The target was a Roadblock/LAMTOR2 domain-containing protein from Xanthomonadales, and the site was a mostly helical surface formed by residues near the two ends of its chain. The starting design was a 64-residue minibinder. All structures and effects on binding described here were computed, with each outcome reflecting how a prediction model judged the interface; nothing was measured.

Target sequence: MSGKEERVSRSEEAIILHHLDSLMVKEQEISGVLVSTGDGFRVASRLTGSLSAEKLSAMASSLIAINEAVCKESSLGACRDLVIEASQGRILLMDIPHPAQKLILTVLCRAKVTMGQVLWAARGCRESLGKLFVGS

Starting binder sequence: SEAKRLAEQLKEAVRKAAKRKGYTDSEIKNFQKFVDLEVAKGENDDEKVRIVESLAPFFYDLLN

Backbone model:
Amino acid sequence: MSGKEERVSRSEEAIILHHLDSLMVKEQEISGVLVSTGDGFRVASRLTGSLSAEKLSAMASSLIAINEAVCKESSLGACRDLVIEASQGRILLMDIPHPAQKLILTVLCRAKVTMGQVLWAARGCRESLGKLFVGS
Amino acid sequence: SEAKRLAEQLKEAVRKAAKRKGYTDSEIKNFQKFVDLEVAKGENDDEKVRIVESLAPFFYDLLN
């Protein structure tokens, strides 16, 4: 809203956190959620104590930038979701529409998750926040 | 409808409390838009009432 360090307003931050909490409750296999800026700054998170929201925010920024470059170089259009599959779980990244900031939703989930359920829930979160930030 | 009445009561309480605590008009509008968007998720009046009631924890610290 105001400066670079206040990328969203206090009310927006609170509402983002509400939706992150809802996502965690709705999908038990989600183990962490984070909203960050395209510049790599944390906005809101629910992560285990061993994870650094700040480091993940920086990594999310880099991952999205590379994903965008790959989609552009490959002539595949705008990137949508990025899914990273690891031995112990998956990471999902997607944009959240916002009029002033590039926002990234990062979802960490356990290996036994049904990926369709997580995608659906994350897209629902993205949709709710997008309606708030840029209207219906 | 009952949900509309409750939602309007909540939005007015939120406006008053947020103004006392120094929130900007833009921030107050964000909170009120949030209420409306959440209530709109309900498919009928009973579900919308439950949604309004479920927002109490979110606004608890603001209102108290």

The binder's second helix ran across the site. At one end, binder E27 lay against target S9 and S11, hydrogen-bonded to the backbone of target R10 and formed a salt bridge with its side chain. Nearby, binder loop residue Y23 rested on R10, and binder N30 hydrogen-bonded to S11. In the middle, binder F31 and F34, joined by F58 from helix 3, covered target S11, A14, I15 and H18. At the other end, binder K33, L37 and K41 met target S128, K131 and L132. Each step was made from, and compared with, the best design so far, called the current lead.

The first step, F58Y in helix 3, was predicted to be harmless, with no clear gain. The phenylalanine had touched target A14, I15 and H18. Tyrosine stayed against H18, lost I15 and hydrogen-bonded to the backbone of A14, while binder L62 also came to rest on A14. The new contacts may have roughly repaid the lost one. The starting design remained the current lead.

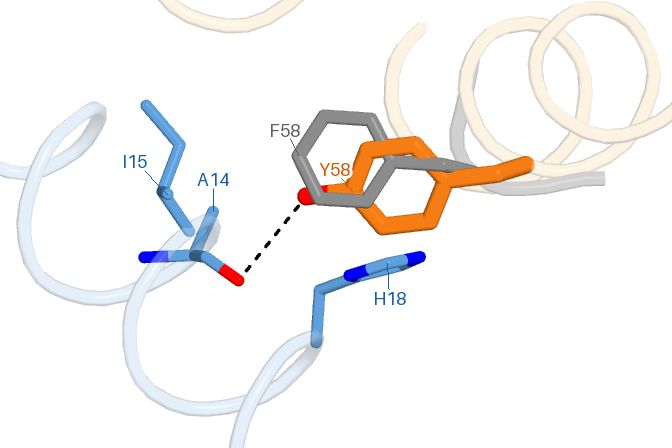
Binder substitution F58Y with target A14, I15 and H18, showing the old side chain in gray, the new one in orange and target residues in blue. Dashes in these pictures mark polar contacts in a single prediction; the text goes by what most predictions agree on, which may be fewer bonds.

With E38T in helix 2, computed binding went down. The glutamate had only grazed target H18 and H19, and the shorter threonine made no lasting contact. Binder F58 also lost target I15, while binder L62 gained target A14. An acid near the histidines may have been useful even without close contact, and threonine's branched side chain is generally a poorer fit for a helix.

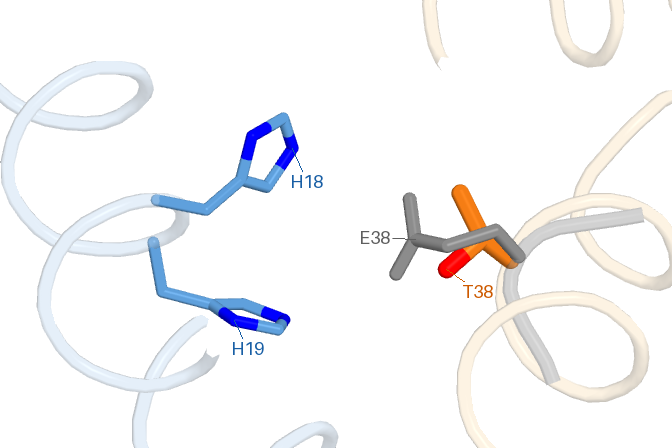
Binder substitution E38T with target H18 and H19.

The pair L37F + E38N was strongly disfavored by the calculation. Binder L37 had lain against target K131 and L132, whereas the larger phenylalanine met S128 and K131, giving up the nonpolar L132. Binder N38 had no steady partner. Binder K33 also lost its hydrogen bond to the K131 backbone, and binder F58 and L62 changed contacts as in the previous step. The ring may have disturbed this end of the interface, but its effect could not be separated from removal of the acid.

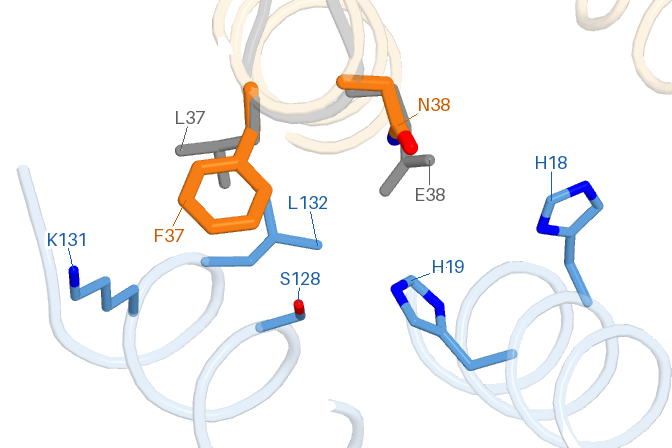
Binder substitutions L37F + E38N with target H18, H19, S128, K131 and L132.

Y60H, in helix 3, was predicted to boost binding. Neither the tyrosine nor the smaller histidine made sustained contact with the target, so the contacts did not explain the gain. This variant became the current lead, and H60 was carried forward.

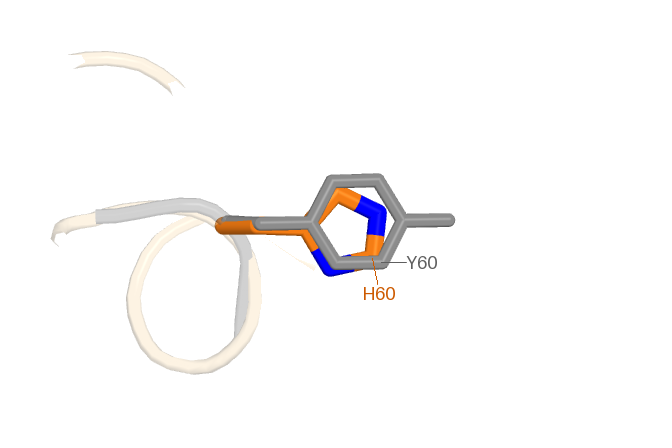
Binder substitution Y60H, with no target residue close enough to be drawn.

Predicted affinity fell with E38Q. Glutamine brushed target H18 and H19 just as glutamate had. Elsewhere, binder F34 gained target H19 and binder L62 gained target A14, while binder F58 lost target I15. Glutamine has nearly the shape of glutamate but no charge, so this result, taken with E38T, suggested that the charge mattered, either to the target or within the binder.

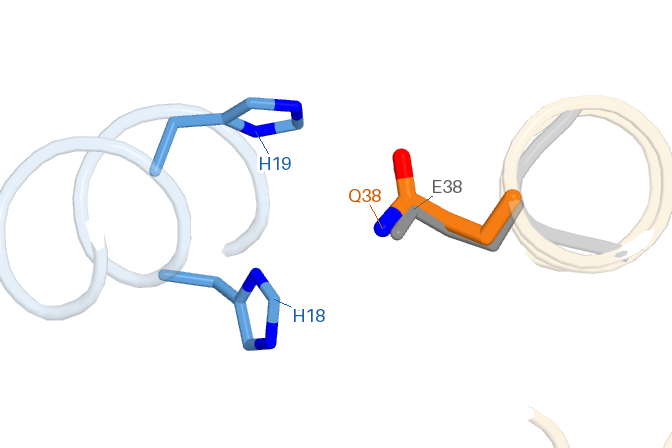
Binder substitution E38Q beside target H18 and H19.

Next came Y23E + K41T, which was predicted to be very harmful. The binder's loop tyrosine had rested on target R10; in a shifted pose, the glutamate instead hydrogen-bonded to target S9 and S11 and to the backbone of R10 and S11. Binder E27 lost its salt bridge and backbone hydrogen bond to R10, along with its packing against S11, and ended up near the like charge of target E12. Binder T41 did not retain the lysine's hydrogen bond to target S128, although binder F34 added contacts with target H19 and L132. The new acid appeared to have displaced the existing one from its site.

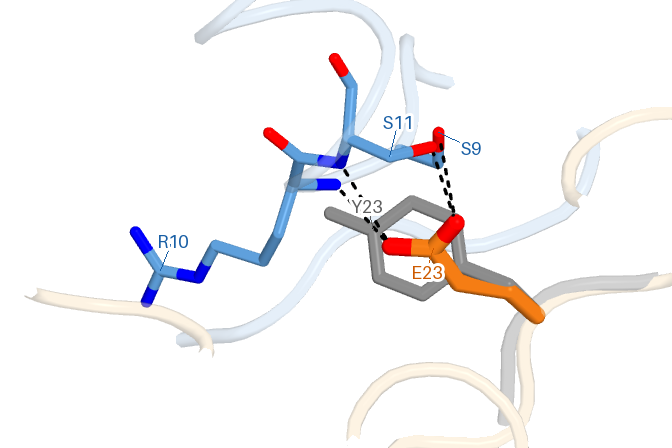
Binder substitution Y23E with target S9, R10 and S11, the old binder laid onto the new pose.

F34Y + L37Y, both in helix 2, sent computed binding sharply down. Binder Y34 kept the phenylalanine's contacts with target I15 and H18, added H19 and L132, and hydrogen-bonded to H18. Binder Y37 covered target K131 and L132 as leucine had, and binder L62 reached target A14. However, binder E27 lost target S9, binder F58 lost target I15, and binder K33 lost its bond to the K131 backbone. The bulkier side chains may have gained local contacts at the expense of the fit elsewhere.

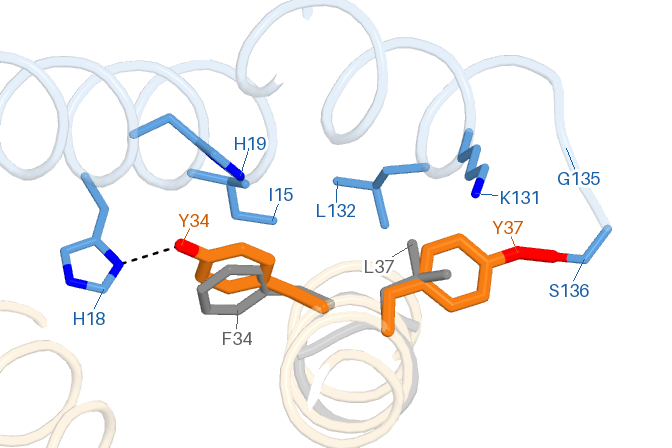
Binder substitutions F34Y + L37Y with target I15, H18, H19, K131, L132, G135 and S136.

The calculation heavily disfavored Y23E + K41A. Binder E23 again traded the tyrosine's packing on target R10 for hydrogen bonds along target S9 to S11, and alanine could not make the lysine's bond to target S128. As before, binder F34 gained target H19 and L132, while binder E27 lost its hold on R10 and S11 and sat near target E12. The repeat supported the idea of competing acids, but both variants also removed binder K41, so neither isolated the cause.

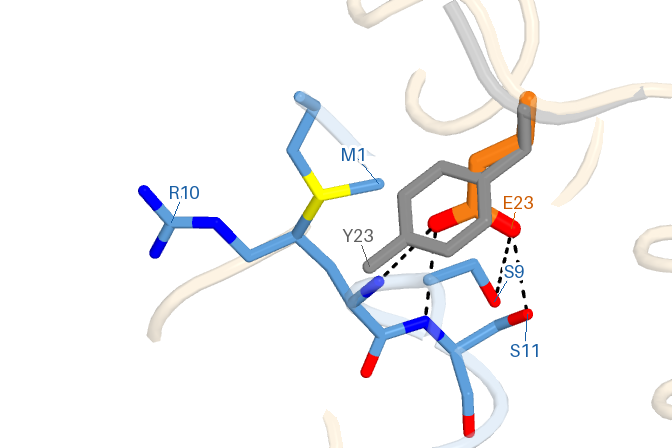
Binder substitution Y23E with target M1, S9, R10 and S11, the old binder laid onto the new pose.

F58I was predicted to diminish binding greatly. Where the phenylalanine had spanned target A14, I15 and H18, isoleucine only skimmed H18. The salt bridge from binder E27 to target R10 also disappeared, though binder F34 and L62 picked up target H19 and A14, respectively. Since tyrosine had been tolerated here, the position seemed to need the reach and flat face of an aromatic ring, which a nonpolar chain alone could not supply.

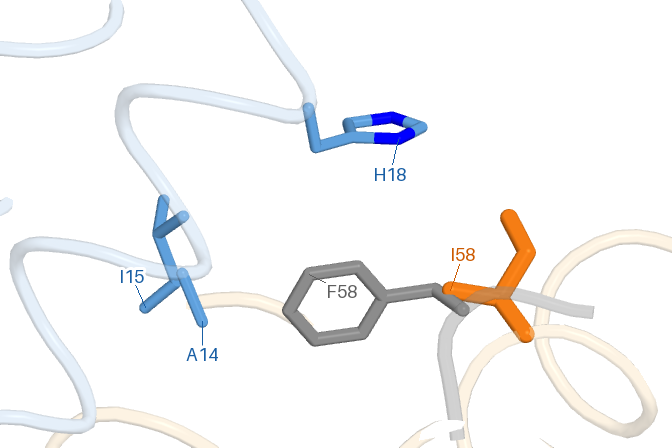
Binder substitution F58I with target A14, I15 and H18.

With E27Y in helix 2, predicted affinity fell steeply. The glutamate had engaged target S9, R10 and S11, but the variant could not be placed on the target with confidence, leaving no new contacts to interpret. A large neutral ring was probably a poor replacement for a carboxylate beside an arginine and backbone hydrogen-bond donors.

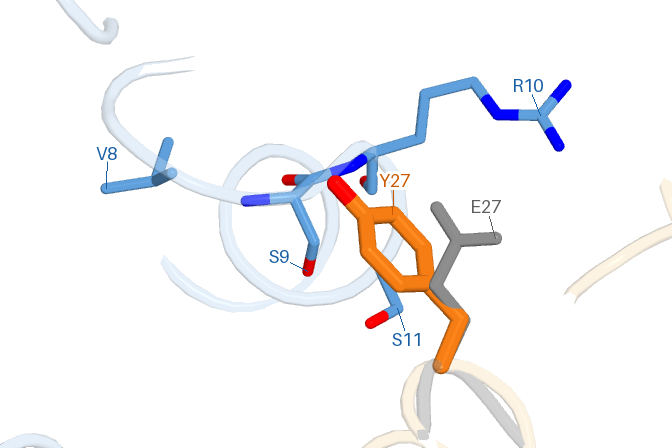
Binder substitution E27Y with target V8, S9, R10 and S11, the variant laid onto the earlier design's pose.

F34T + E38H produced a large drop in computed binding. In the current lead, binder F34 covered target I15 and H18, and binder E38 lightly touched target H18 and H19. No reliable arrangement emerged for the variant. Threonine offers much less nonpolar surface than phenylalanine, and histidine removed the negative charge, so either substitution or both could have been responsible.

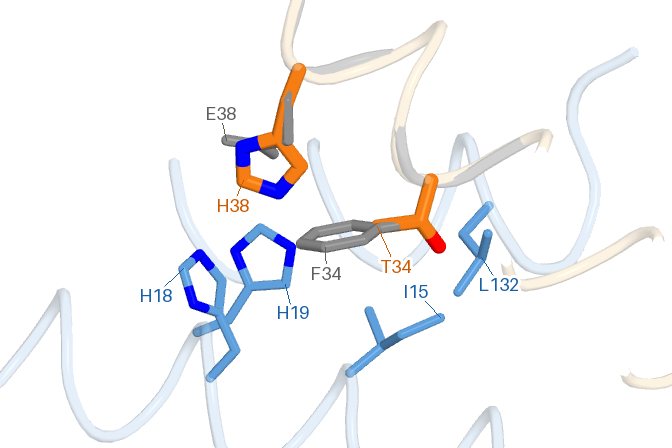
Binder substitutions F34T + E38H with target I15, H18, H19 and L132, the variant laid onto the earlier design's pose.

E27H was predicted to be severely harmful. The binder's placement became uncertain, so nothing could be said about what replaced the glutamate's contacts with target S9, R10 and S11. Histidine can form hydrogen bonds, but it lacks the negative charge that presumably suited this spot.

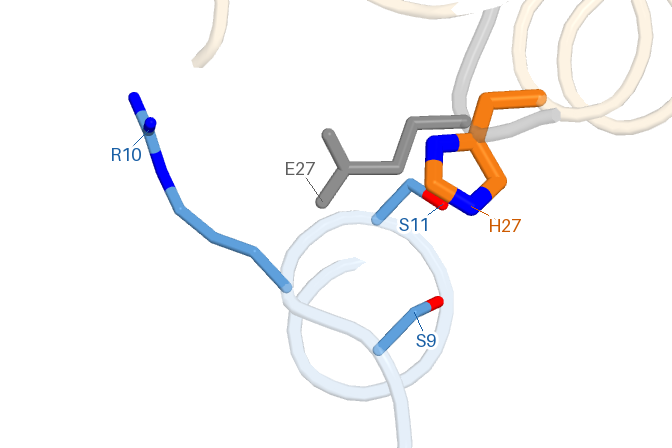
Binder substitution E27H with target S9, R10 and S11.

For Y23N + L37D, predicted affinity fell far below that of the current lead. Binder Y23 had leaned on target R10, and binder L37 on target K131 and L132; the variant had no trustworthy pose. Both substitutions exchanged a broad packing surface for a short polar group. Aspartate might seem a natural partner for K131, but leucine probably suited the lysine's hydrocarbon stem and the neighboring L132 better. The paired change left each substitution's share unknown.

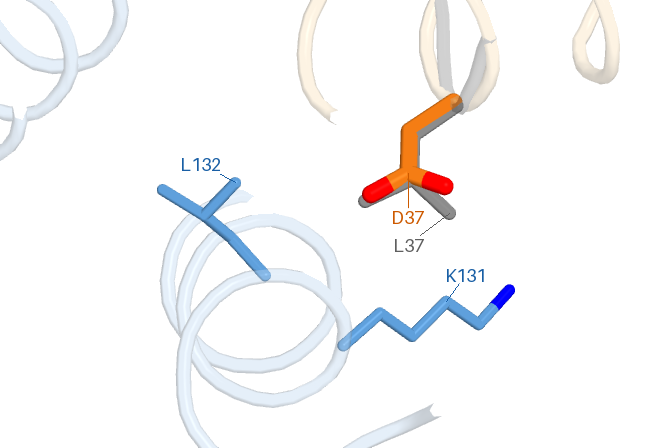
Binder substitution L37D with target K131 and L132, the variant laid onto the earlier design's pose.

E27Q was strongly disfavored by the calculation. Although glutamine is about the size of the glutamate that had engaged target S9, R10 and S11, the model found no convincing way to seat this binder. Bulk could hardly explain that result, which pointed to the missing carboxylate as the problem shared with E27Y and E27H.

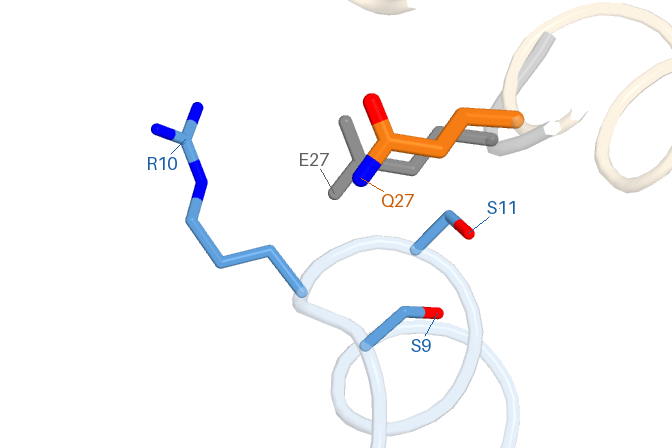
Binder substitution E27Q with target S9, R10 and S11.

Computed binding went down markedly with F31Y + F34M, in the middle of helix 2. Binder Y31 still touched target S11 and I15, and binder M34 still touched target I15 and H18, as the phenylalanines had. The contacts therefore did not explain the large loss. A hydroxyl near the nonpolar I15, or a flexible chain in place of a rigid ring, may have carried a cost.

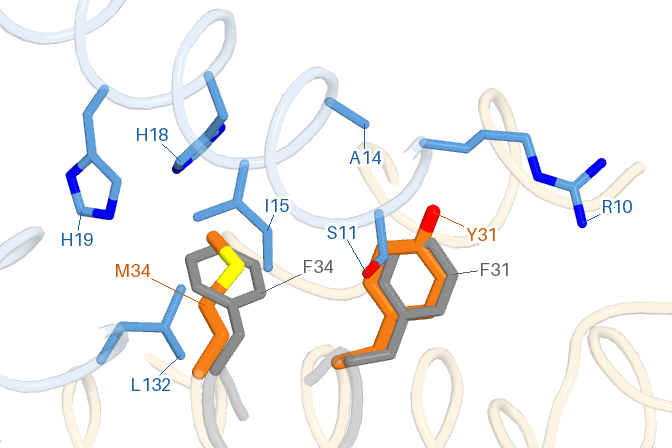
Binder substitutions F31Y + F34M with target R10, S11, A14, I15, H18, H19 and L132.

P57Q, in helix 3, was predicted to be helpful. Neither residue held a steady contact with the target, but binder F34 gained target H19 and binder L62 gained target A14, while binder F58 lost target I15. The same changes had accompanied the disfavored E38Q, so they could not explain the gain alone. Proline lacks the backbone hydrogen used in helical bonding, and replacing it may have steadied the helix. The current lead now carried P57Q + Y60H.

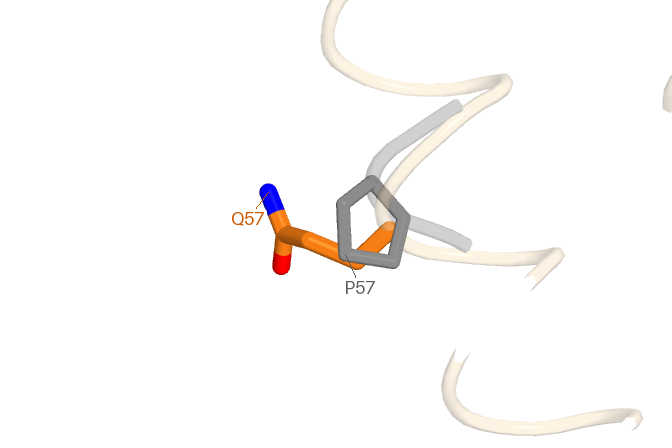
Binder substitution P57Q, with no target residue near enough to be drawn.

Farther along helix 3, L62D was predicted to diminish binding severely. Leucine had rested against target A14 in the current lead, whereas aspartate scarcely reached it. Binder E27 gained a backbone hydrogen bond with target S11, evidently without making up the loss. Alanine's methyl group offers nothing to a charge, so a nonpolar neighbor probably suited it better.

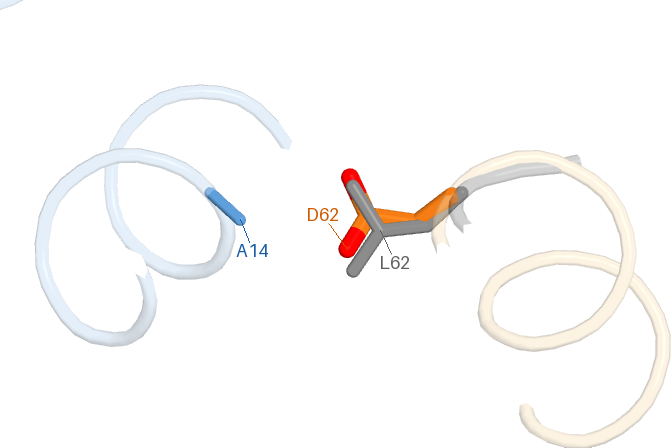
Binder substitution L62D with target A14.

With K21Q + E27D, in helices 1 and 2, predicted affinity rose. Binder K21 had only brushed target R10, while Q21 made a backbone hydrogen bond with it. In the current lead, binder E27 had touched target S9 and S11 and bonded to the R10 backbone, no longer showing its original salt bridge. The shorter D27 hydrogen-bonded to both serines and to the S11 backbone. Aspartate kept the charge and may have positioned it better, although neither substitution could be credited alone. Both were kept.

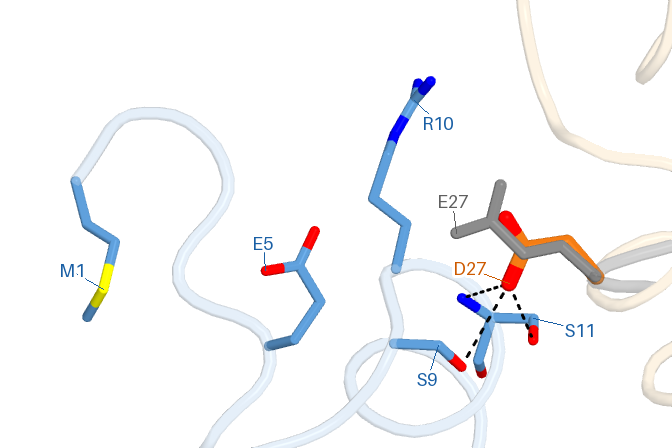
Binder substitution E27D with target M1, E5, S9, R10 and S11.

The best design overall thus carried K21Q + E27D + P57Q + Y60H. Its predicted binding was far better than that of the starting design, and its interface was modelled with confidence.

Final binder sequence: SEAKRLAEQLKEAVRKAAKRQGYTDSDIKNFQKFVDLEVAKGENDDEKVRIVESLAQFFHDLLN

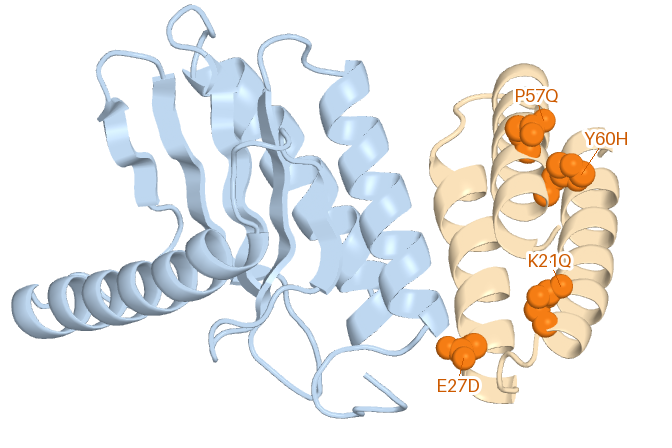
The whole final complex, with the target in pale blue, the binder in pale orange and the side chains that differ from the start as orange spheres.

Against target S9, R10 and S11, the predictions favored an acid at binder position 27, either glutamate or, alongside Q21, aspartate. Binder Y23 packed against R10, with hydrogen bonds from binder Q21, G22 and N30 completing that end. Over target A14, I15, H18 and H19, they favored aromatic and nonpolar side chains: phenylalanines at binder positions 31 and 34, phenylalanine or tyrosine at 58, and leucine at 62. Toward target S128, K131 and L132, the favored designs kept binder K33 and K41 as hydrogen-bond donors and L37 for packing. Binder positions 23, 31, 34, 37 and 41 were changed only in pairs, so their individual needs remained less certain, and K33 was never varied.

Away from direct contact, the calculations preferred binder Q57 to proline and H60 to tyrosine. The binder changes they argued against were removing the negative charge at 27 or 38, replacing the ring at 58 with a branched chain, putting an acid at 62 and, more tentatively, adding a competing acid at 23 or a bulky ring at 37.